Researcher: This site crowds carboxylates and arginines together with a few nonpolar side chains, so a binder has to repay the cost of stripping water from charges of both signs. The target is an HxlR-family DNA-binding transcriptional regulator from Amycolatopsis, possibly one domain of it, and the binder is an antibody Fv.

Target: MNDGDVSYRQNLHDLLTLLTGQWTVAIIATLAVGERRFTDLLAEVNETEARLGWISHTKPLSRRVLTDTLRRLEADELVERRADGEHEQFSKVSYRLSPDGRALLGMLRPLASWAGQRRVGGVQPDPH

Starting Fv: VH: QVQLVQSGAEVKKPGASVKVSCKASGYSLTSHNIHWVRQAPGQGLEWMGYITPRYGLTKYAQNFQDRVTMTRDTSISTAYMELSRLRSDDTAVYYCARRSLDSGSSDMAYWGQGTTVTVSS VL: DIVMSQSPSSLSASVGDRVTITCKSSQSLSVEGYPDDDLAWYQQKPGKSPKLLIYWASKLESGVPDRFSGSGSGTDFTLTISSLQPEDFATYYCQQNTKGITFGQGTKLEIK

The predicted pose of the binder on its target:
Amino acid sequence: MNDGDVSYRQNLHDLLTLLTGQWTVAIIATLAVGERRFTDLLAEVNETEARLGWISHTKPLSRRVLTDTLRRLEADELVERRADGEHEQFSKVSYRLSPDGRALLGMLRPLASWAGQRRVGGVQPDPH
Amino acid sequence: QVQLVQSGAEVKKPGASVKVSCKASGYSLTSHNIHWVRQAPGQGLEWMGYITPRYGLTKYAQNFQDRVTMTRDTSISTAYMELSRLRSDDTAVYYCARRSLDSGSSDMAYWGQGTTVTVSS
Amino acid sequence: DIVMSQSPSSLSASVGDRVTITCKSSQSLSVEGYPDDDLAWYQQKPGKSPKLLIYWASKLESGVPDRFSGSGSGTDFTLTISSLQPEDFATYYCQQNTKGITFGQGTKLEIK
């Protein structure tokens, strides 16, 4: 094994660490559709989960978890925060994926397809 | 006040490597990516890549992918860019830069002073 | 890669003039659902680091005089200096960050 193999294993671990968190995928996927203010993002993530029948989560996304997740994603430069304070007297905050966040989501597409195929093909007809 | 202070000028021969340092102060190094941009004499700006200091994750521009290595030492708040197999056309000023969180921009608001690297026989 | 082309390559102007610099991208910088394109403008004086002027095509960076403005969307972007000052003679670069990061080749603004 060369240093590339060791670096690859560590890179995969670091990637999974970036995506850690119960709601990270739902938040990123919602922001991929468009820029959202905090309260709209919270509502839309929970409305989508409710529409899906709470398949992935048993409790609603809370404001605290959304705040903590956005702060982490911002620090990792996967999400950008738009603050209107520079031109306004009051604080209005919106969120979007950064270019790196959009690229990461695109690179995850084959993995998502692979995961979906495992669910669909859980029972394969044996030709024999 | 956010500051990025780079190491001093370097003179190298073709085929050698150069390692430029970028010391961050006024914020925690692990809270933002460090980008590297170079500028050859009389030329425009060329993005080389970035490092995510918290995790050590890197993204390199395609033209540098096989020759550049970006690292960091969080204990001394310093990021590094190493360029190997130097050629004369690698003669440039090398900058580290950081995005502004408060402006909401993904673009570089804070720049180091630049490090001149000269590659000559 | 997205190629950024600036026009003109150089420009001579007098103090007080209105100056317009253009930047074209080889691909649209628009992202559906995002109101602002990720296009920035930088000013660079000889021997100095670049200084961010405009981000998201039209937003003024803190501390930048309001005689600077940015406009445009998609593939066509413009930096305007409404009344040129002596300190504005510099080289200007556009930068996209929609897919990777690439800069325009620069526009040198010189005193006439």

Modeller: Every structure and binding effect we discuss is a computed prediction, not a measurement. Numbering runs sequentially along each chain, without an antibody scheme. Each trial is compared with the template, meaning the best design so far.

Researcher: Suppose light-chain E32F is present. Does the Fv become a poorer binder?

Modeller: Yes, it is predicted to be poorer, so the template stays. The glutamate, in CDR-L1, only grazes target V33. The phenylalanine variant cannot be placed reliably on the target, so there are no new contacts to explain the loss.

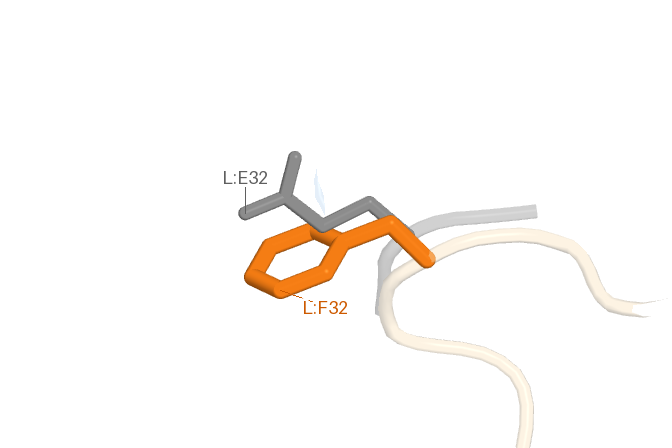
Light-chain E32F has no target residue near enough to draw; close-ups show the old side chain in gray, the new in orange and any target residues in blue. Dashes in these pictures mark polar contacts in a single prediction; a bond that most other predictions lack is treated as absent in the text.

Researcher: What does light-chain Y34Q do to the strength of the complex?

Modeller: Nothing notable in the prediction, and the tyrosine stays. This CDR-L1 residue hydrogen-bonds to the backbone of target L31 and L97 and lies against target G34, E35, R96 and R102. Glutamine keeps the R96 contact and hydrogen-bonds to R102, while light-chain D38 gains a salt bridge to target R96. These polar gains may offset the missing ring.

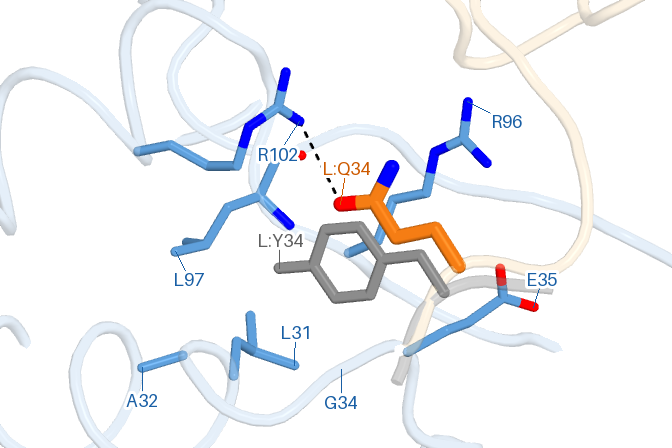
Light-chain Y34Q is shown with target L31, A32, G34, E35, R96, L97 and R102.

Researcher: Does the light-chain N97R variant bind more tightly than the template does?

Modeller: Yes, it is predicted to bind more tightly, and it becomes the template. The asparagine, in CDR-L3, rests against target P99. Arginine preserves that and adds a salt bridge to target E77. Heavy-chain R99 also pairs with target E80, and heavy-chain S105 meets E80 and forms a backbone hydrogen bond with target R81. A long cation probably suits this position because it reaches acids that asparagine cannot.

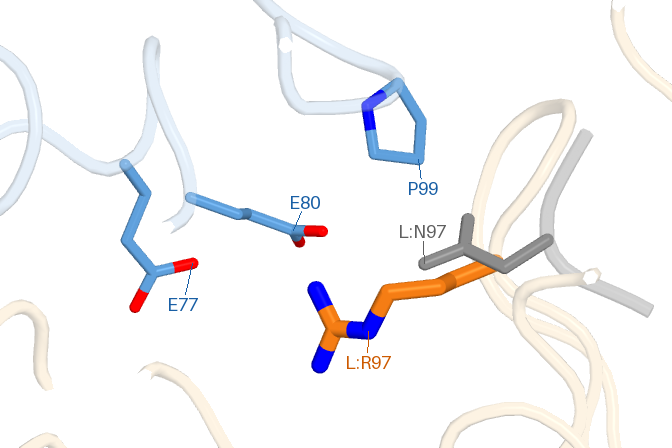
Light-chain N97R is shown with target E77, E80 and P99.

Researcher: Can you tell me if light-chain T98L makes this a weaker binder?

Modeller: Not weaker, just equivalent as modelled, so threonine remains. Either residue at this CDR-L3 position only brushes target P99 and R102, which suggests the extra nonpolar surface finds little to bury itself against.

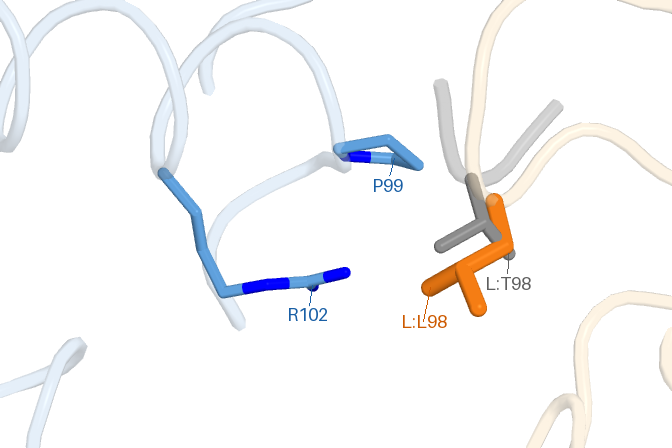
Light-chain T98L appears beside target P99 and R102.

Researcher: Would the heavy-chain L101D variant bind better or worse than the template?

Modeller: Neither; computed binding is about the same, and we keep leucine. In CDR-H3, it leans on target E74 and hydrogen-bonds through its backbone to target R81. Aspartate holds no lasting contact, and the links from heavy-chain R99 to target E80 and from heavy-chain S105 to target E80 and R81 are lost. However, heavy-chain G104 now bonds to the R81 backbone, and heavy-chain S106 engages target E77 and E80, so the loop seems to compensate.

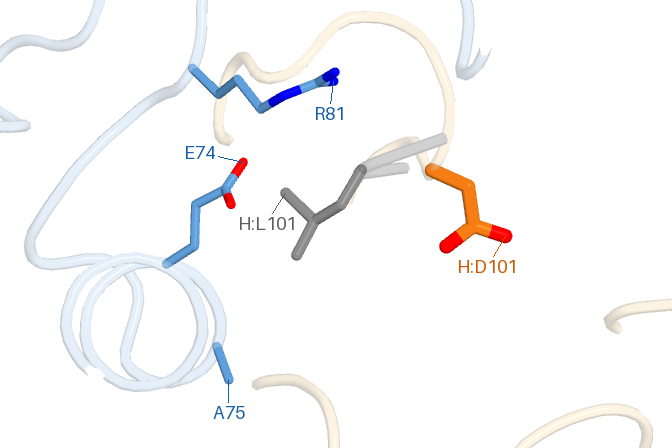
Heavy-chain L101D is shown with target E74, A75 and R81.

Researcher: Suppose the light chain carries V31E. Is the binder poorer?

Modeller: No, it is predicted to be about as good as before, and the template is unchanged. Valine and glutamate both sit against target R102 from CDR-L1, but the new charge forms no salt bridge. Light-chain Y34 also loses its contact with target E35 and its bond to the target L97 backbone.

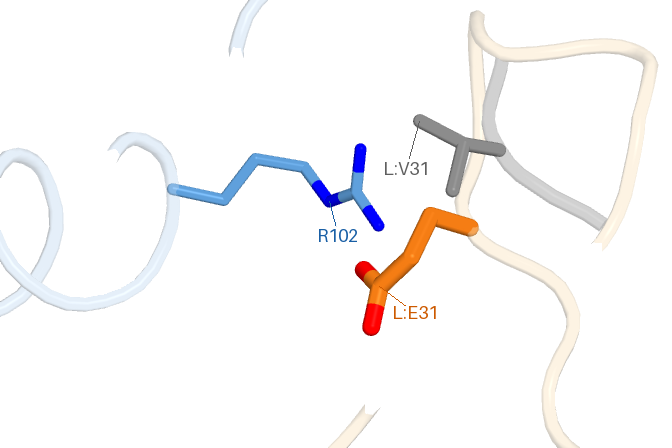
Light-chain V31E appears beside target R102.

Researcher: What does heavy-chain S31D do to the strength of the complex?

Modeller: Nothing notable is predicted, so serine stays. Both residues skim target A75 from CDR-H1, and an alanine side chain offers a carboxylate no partner.

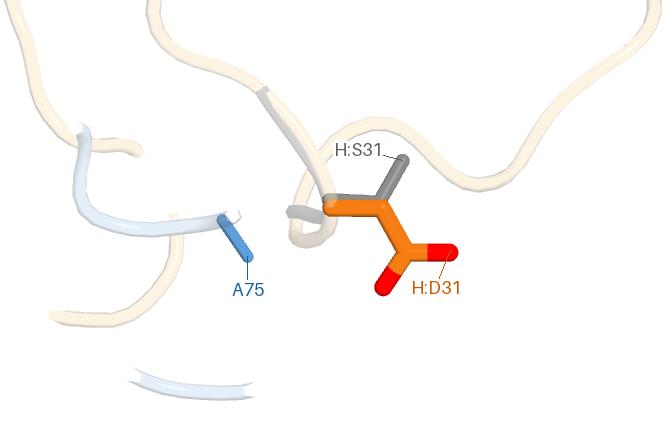
Heavy-chain S31D appears beside target A75.

Researcher: Does heavy-chain S103T give tighter binding than the template?

Modeller: No, modelled binding is just as tight, and the mutation is left out. This CDR-H3 serine makes glancing contact with target R81, A83 and E88, and threonine with only R81 and A83. The added methyl apparently has little to do.

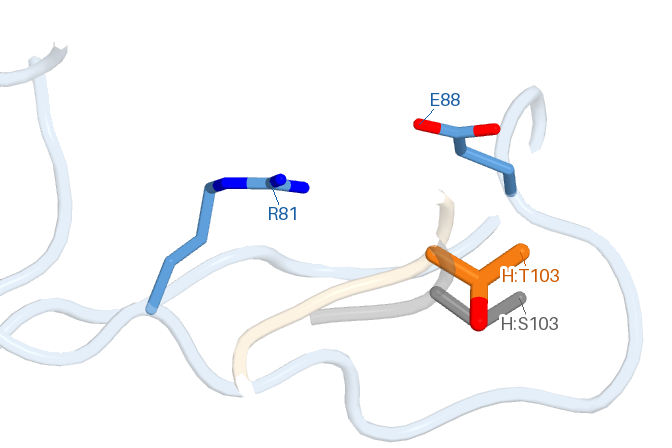
Heavy-chain S103T is shown with target R81 and E88.

Researcher: I wonder whether light-chain V31D makes this a weaker binder.

Modeller: Not weaker; the prediction is equivalent, so valine remains. Aspartate keeps valine's contact with target R102 and adds a salt bridge to it, while light-chain W56 meets target R81. But heavy-chain Y50 and Y55 lose packing against target D100 and L18, respectively, and light-chain G33 loses its backbone bond to target E35. Both acids tried here come with losses elsewhere, which may cancel any benefit of their charge.

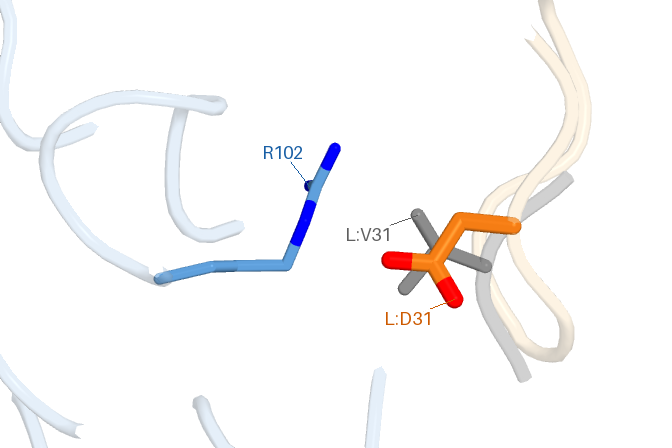
Light-chain V31D appears beside target R102.

Researcher: Would light-chain E32P bind better or worse than the template?

Modeller: Neither; it is expected to bind about the same, and glutamate stays. Proline, like glutamate, scarcely reaches target V33. The charge therefore looks dispensable, and the phenylalanine result probably reflects something about that bulky ring.

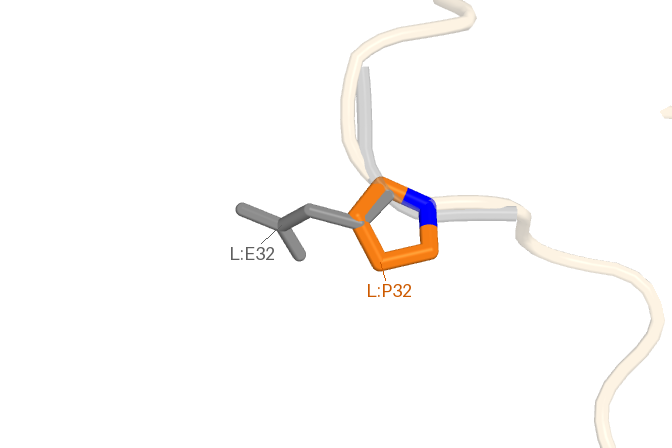
Light-chain E32P is shown with no target residue close enough to draw.

Researcher: Suppose we have heavy-chain S105W. Does binding become poorer?

Modeller: No, predicted binding is about as good as before, so the template keeps serine. This CDR-H3 residue hydrogen-bonds to target E74 and the target R81 backbone, and touches target E80. Tryptophan lies against all three and retains bonds to E74 and between the backbones, but lacks serine's side-chain bond to R81. Heavy-chain L101 trades its bond to R81 for packing, and light-chain P35 gains a backbone bond to target R96. The exchanges seem to balance.

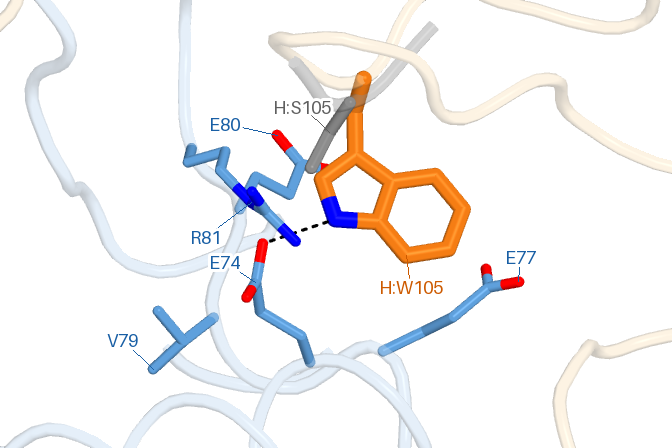
Heavy-chain S105W is shown with target E74, E77, V79, E80 and R81.

Researcher: What does heavy-chain Y50L do to the complex?

Modeller: Nothing notable to its computed strength, and tyrosine is retained. From CDR-H2, it presses against target D100 and hydrogen-bonds to it, whereas leucine hardly reaches it. That bond may add little because heavy-chain K59 already pairs with the same acid.

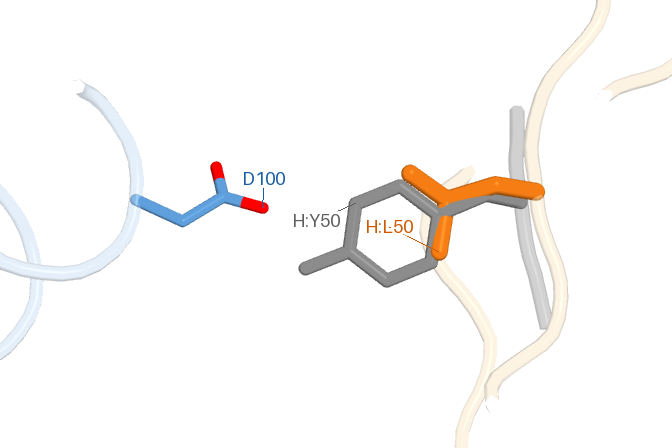
Heavy-chain Y50L appears beside target D100.

Researcher: Does the heavy-chain Y55I variant bind more tightly than the template?

Modeller: Yes, more tightly in the prediction, so it joins light-chain N97R in the template. The CDR-H2 tyrosine contacts target T17, L18 and D76. Isoleucine keeps T17 and L18 and leaves D76. Heavy-chain R54 now settles against target R72, despite their like charges. A compact aliphatic group plausibly fits the threonine and leucine on this helix better than a long phenol does.

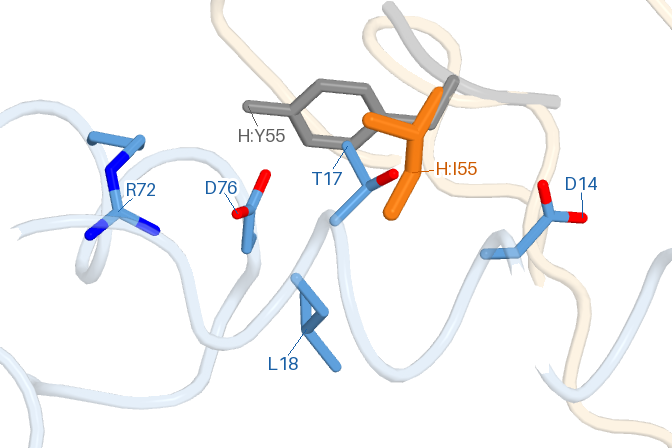
Heavy-chain Y55I is shown with target D14, T17, L18, R72 and D76.

Researcher: Could you tell me whether heavy-chain D102A weakens binding?

Modeller: It is modelled as equivalent, and is not carried forward. The CDR-H3 aspartate just grazes target R81, and alanine has no persistent contact. Heavy-chain R99 loses its salt bridges to target E77 and E80, and heavy-chain L101 leaves target E74. New hydrogen bonds from heavy-chain G104 to target R81 and from heavy-chain S106 to target E80 may make up the difference.

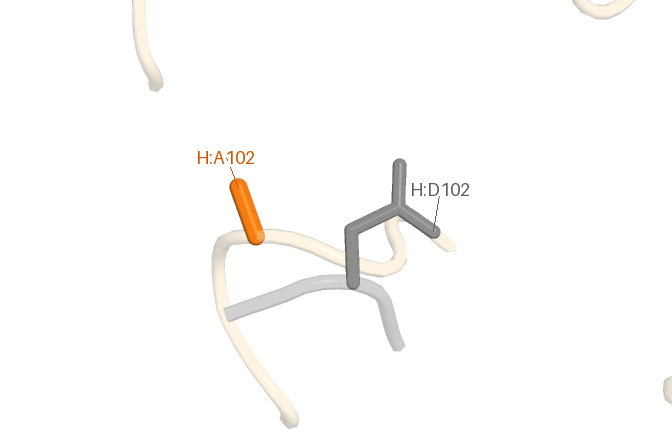
Heavy-chain D102A is shown with no target residue within drawing distance.

Researcher: Would the heavy-chain H32G variant bind better or worse than the template?

Modeller: Better, by prediction, and it becomes the template. The CDR-H1 histidine only brushes target A75, whereas glycine forms a backbone-to-backbone hydrogen bond with it. Heavy-chain N33 gains hydrogen bonds to target E77, and heavy-chain G104 bonds to the target R81 backbone. In exchange, heavy-chain H35 loses its bond to target E77, heavy-chain R99 its bridge to target E80, and heavy-chain L101 its contact with target E74. Removing the side chain may let the main chain approach more closely.

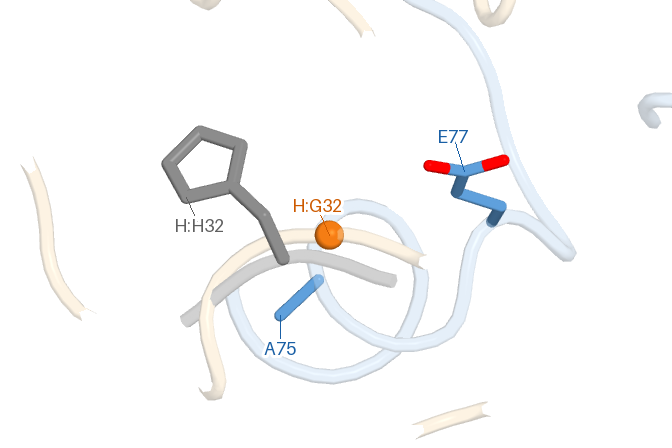
Heavy-chain H32G is shown with target A75 and E77.

Researcher: Which design is best overall?

Modeller: The one combining light-chain N97R with heavy-chain Y55I and H32G, which is predicted to bind far better than the start.

Its sequence: VH: QVQLVQSGAEVKKPGASVKVSCKASGYSLTSGNIHWVRQAPGQGLEWMGYITPRIGLTKYAQNFQDRVTMTRDTSISTAYMELSRLRSDDTAVYYCARRSLDSGSSDMAYWGQGTTVTVSS VL: DIVMSQSPSSLSASVGDRVTITCKSSQSLSVEGYPDDDLAWYQQKPGKSPKLLIYWASKLESGVPDRFSGSGSGTDFTLTISSLQPEDFATYYCQQRTKGITFGQGTKLEIK

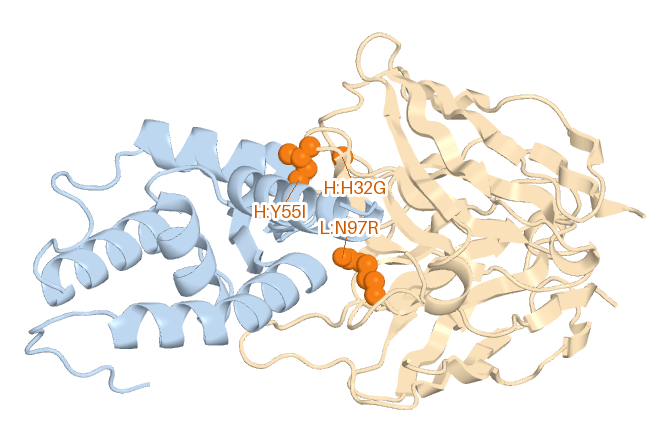
The whole final complex shows the target in pale blue, the binder in pale orange and side chains that differ from the start as orange spheres.

Researcher: What does this target want from a binder?

Modeller: The predictions favor a long cation at light-chain 97, near target E77 and E80; in the final complex its partner is E80. They also favor a branched aliphatic residue at heavy-chain 55, against target T17 and L18, and glycine at heavy-chain 32, bonded to the target A75 backbone.

Around these, heavy-chain R54, K59 and R99 pair with target D76, D100 and E77, respectively, heavy-chain N33 hydrogen-bonds to target E77, and light-chain D36 pairs with target R82, though no trial tests those positions. Light-chain Y34 and heavy-chain Y50 also carry contacts, yet tolerate glutamine and leucine, respectively.

The predictions argue against phenylalanine at light-chain 32. They show no reward for acids at light-chain 31 or heavy-chain 31 and 101, or for more bulk at light-chain 98 or heavy-chain 103 and 105. On this surface, a new contact has to be weighed against whatever shifts elsewhere in the interface.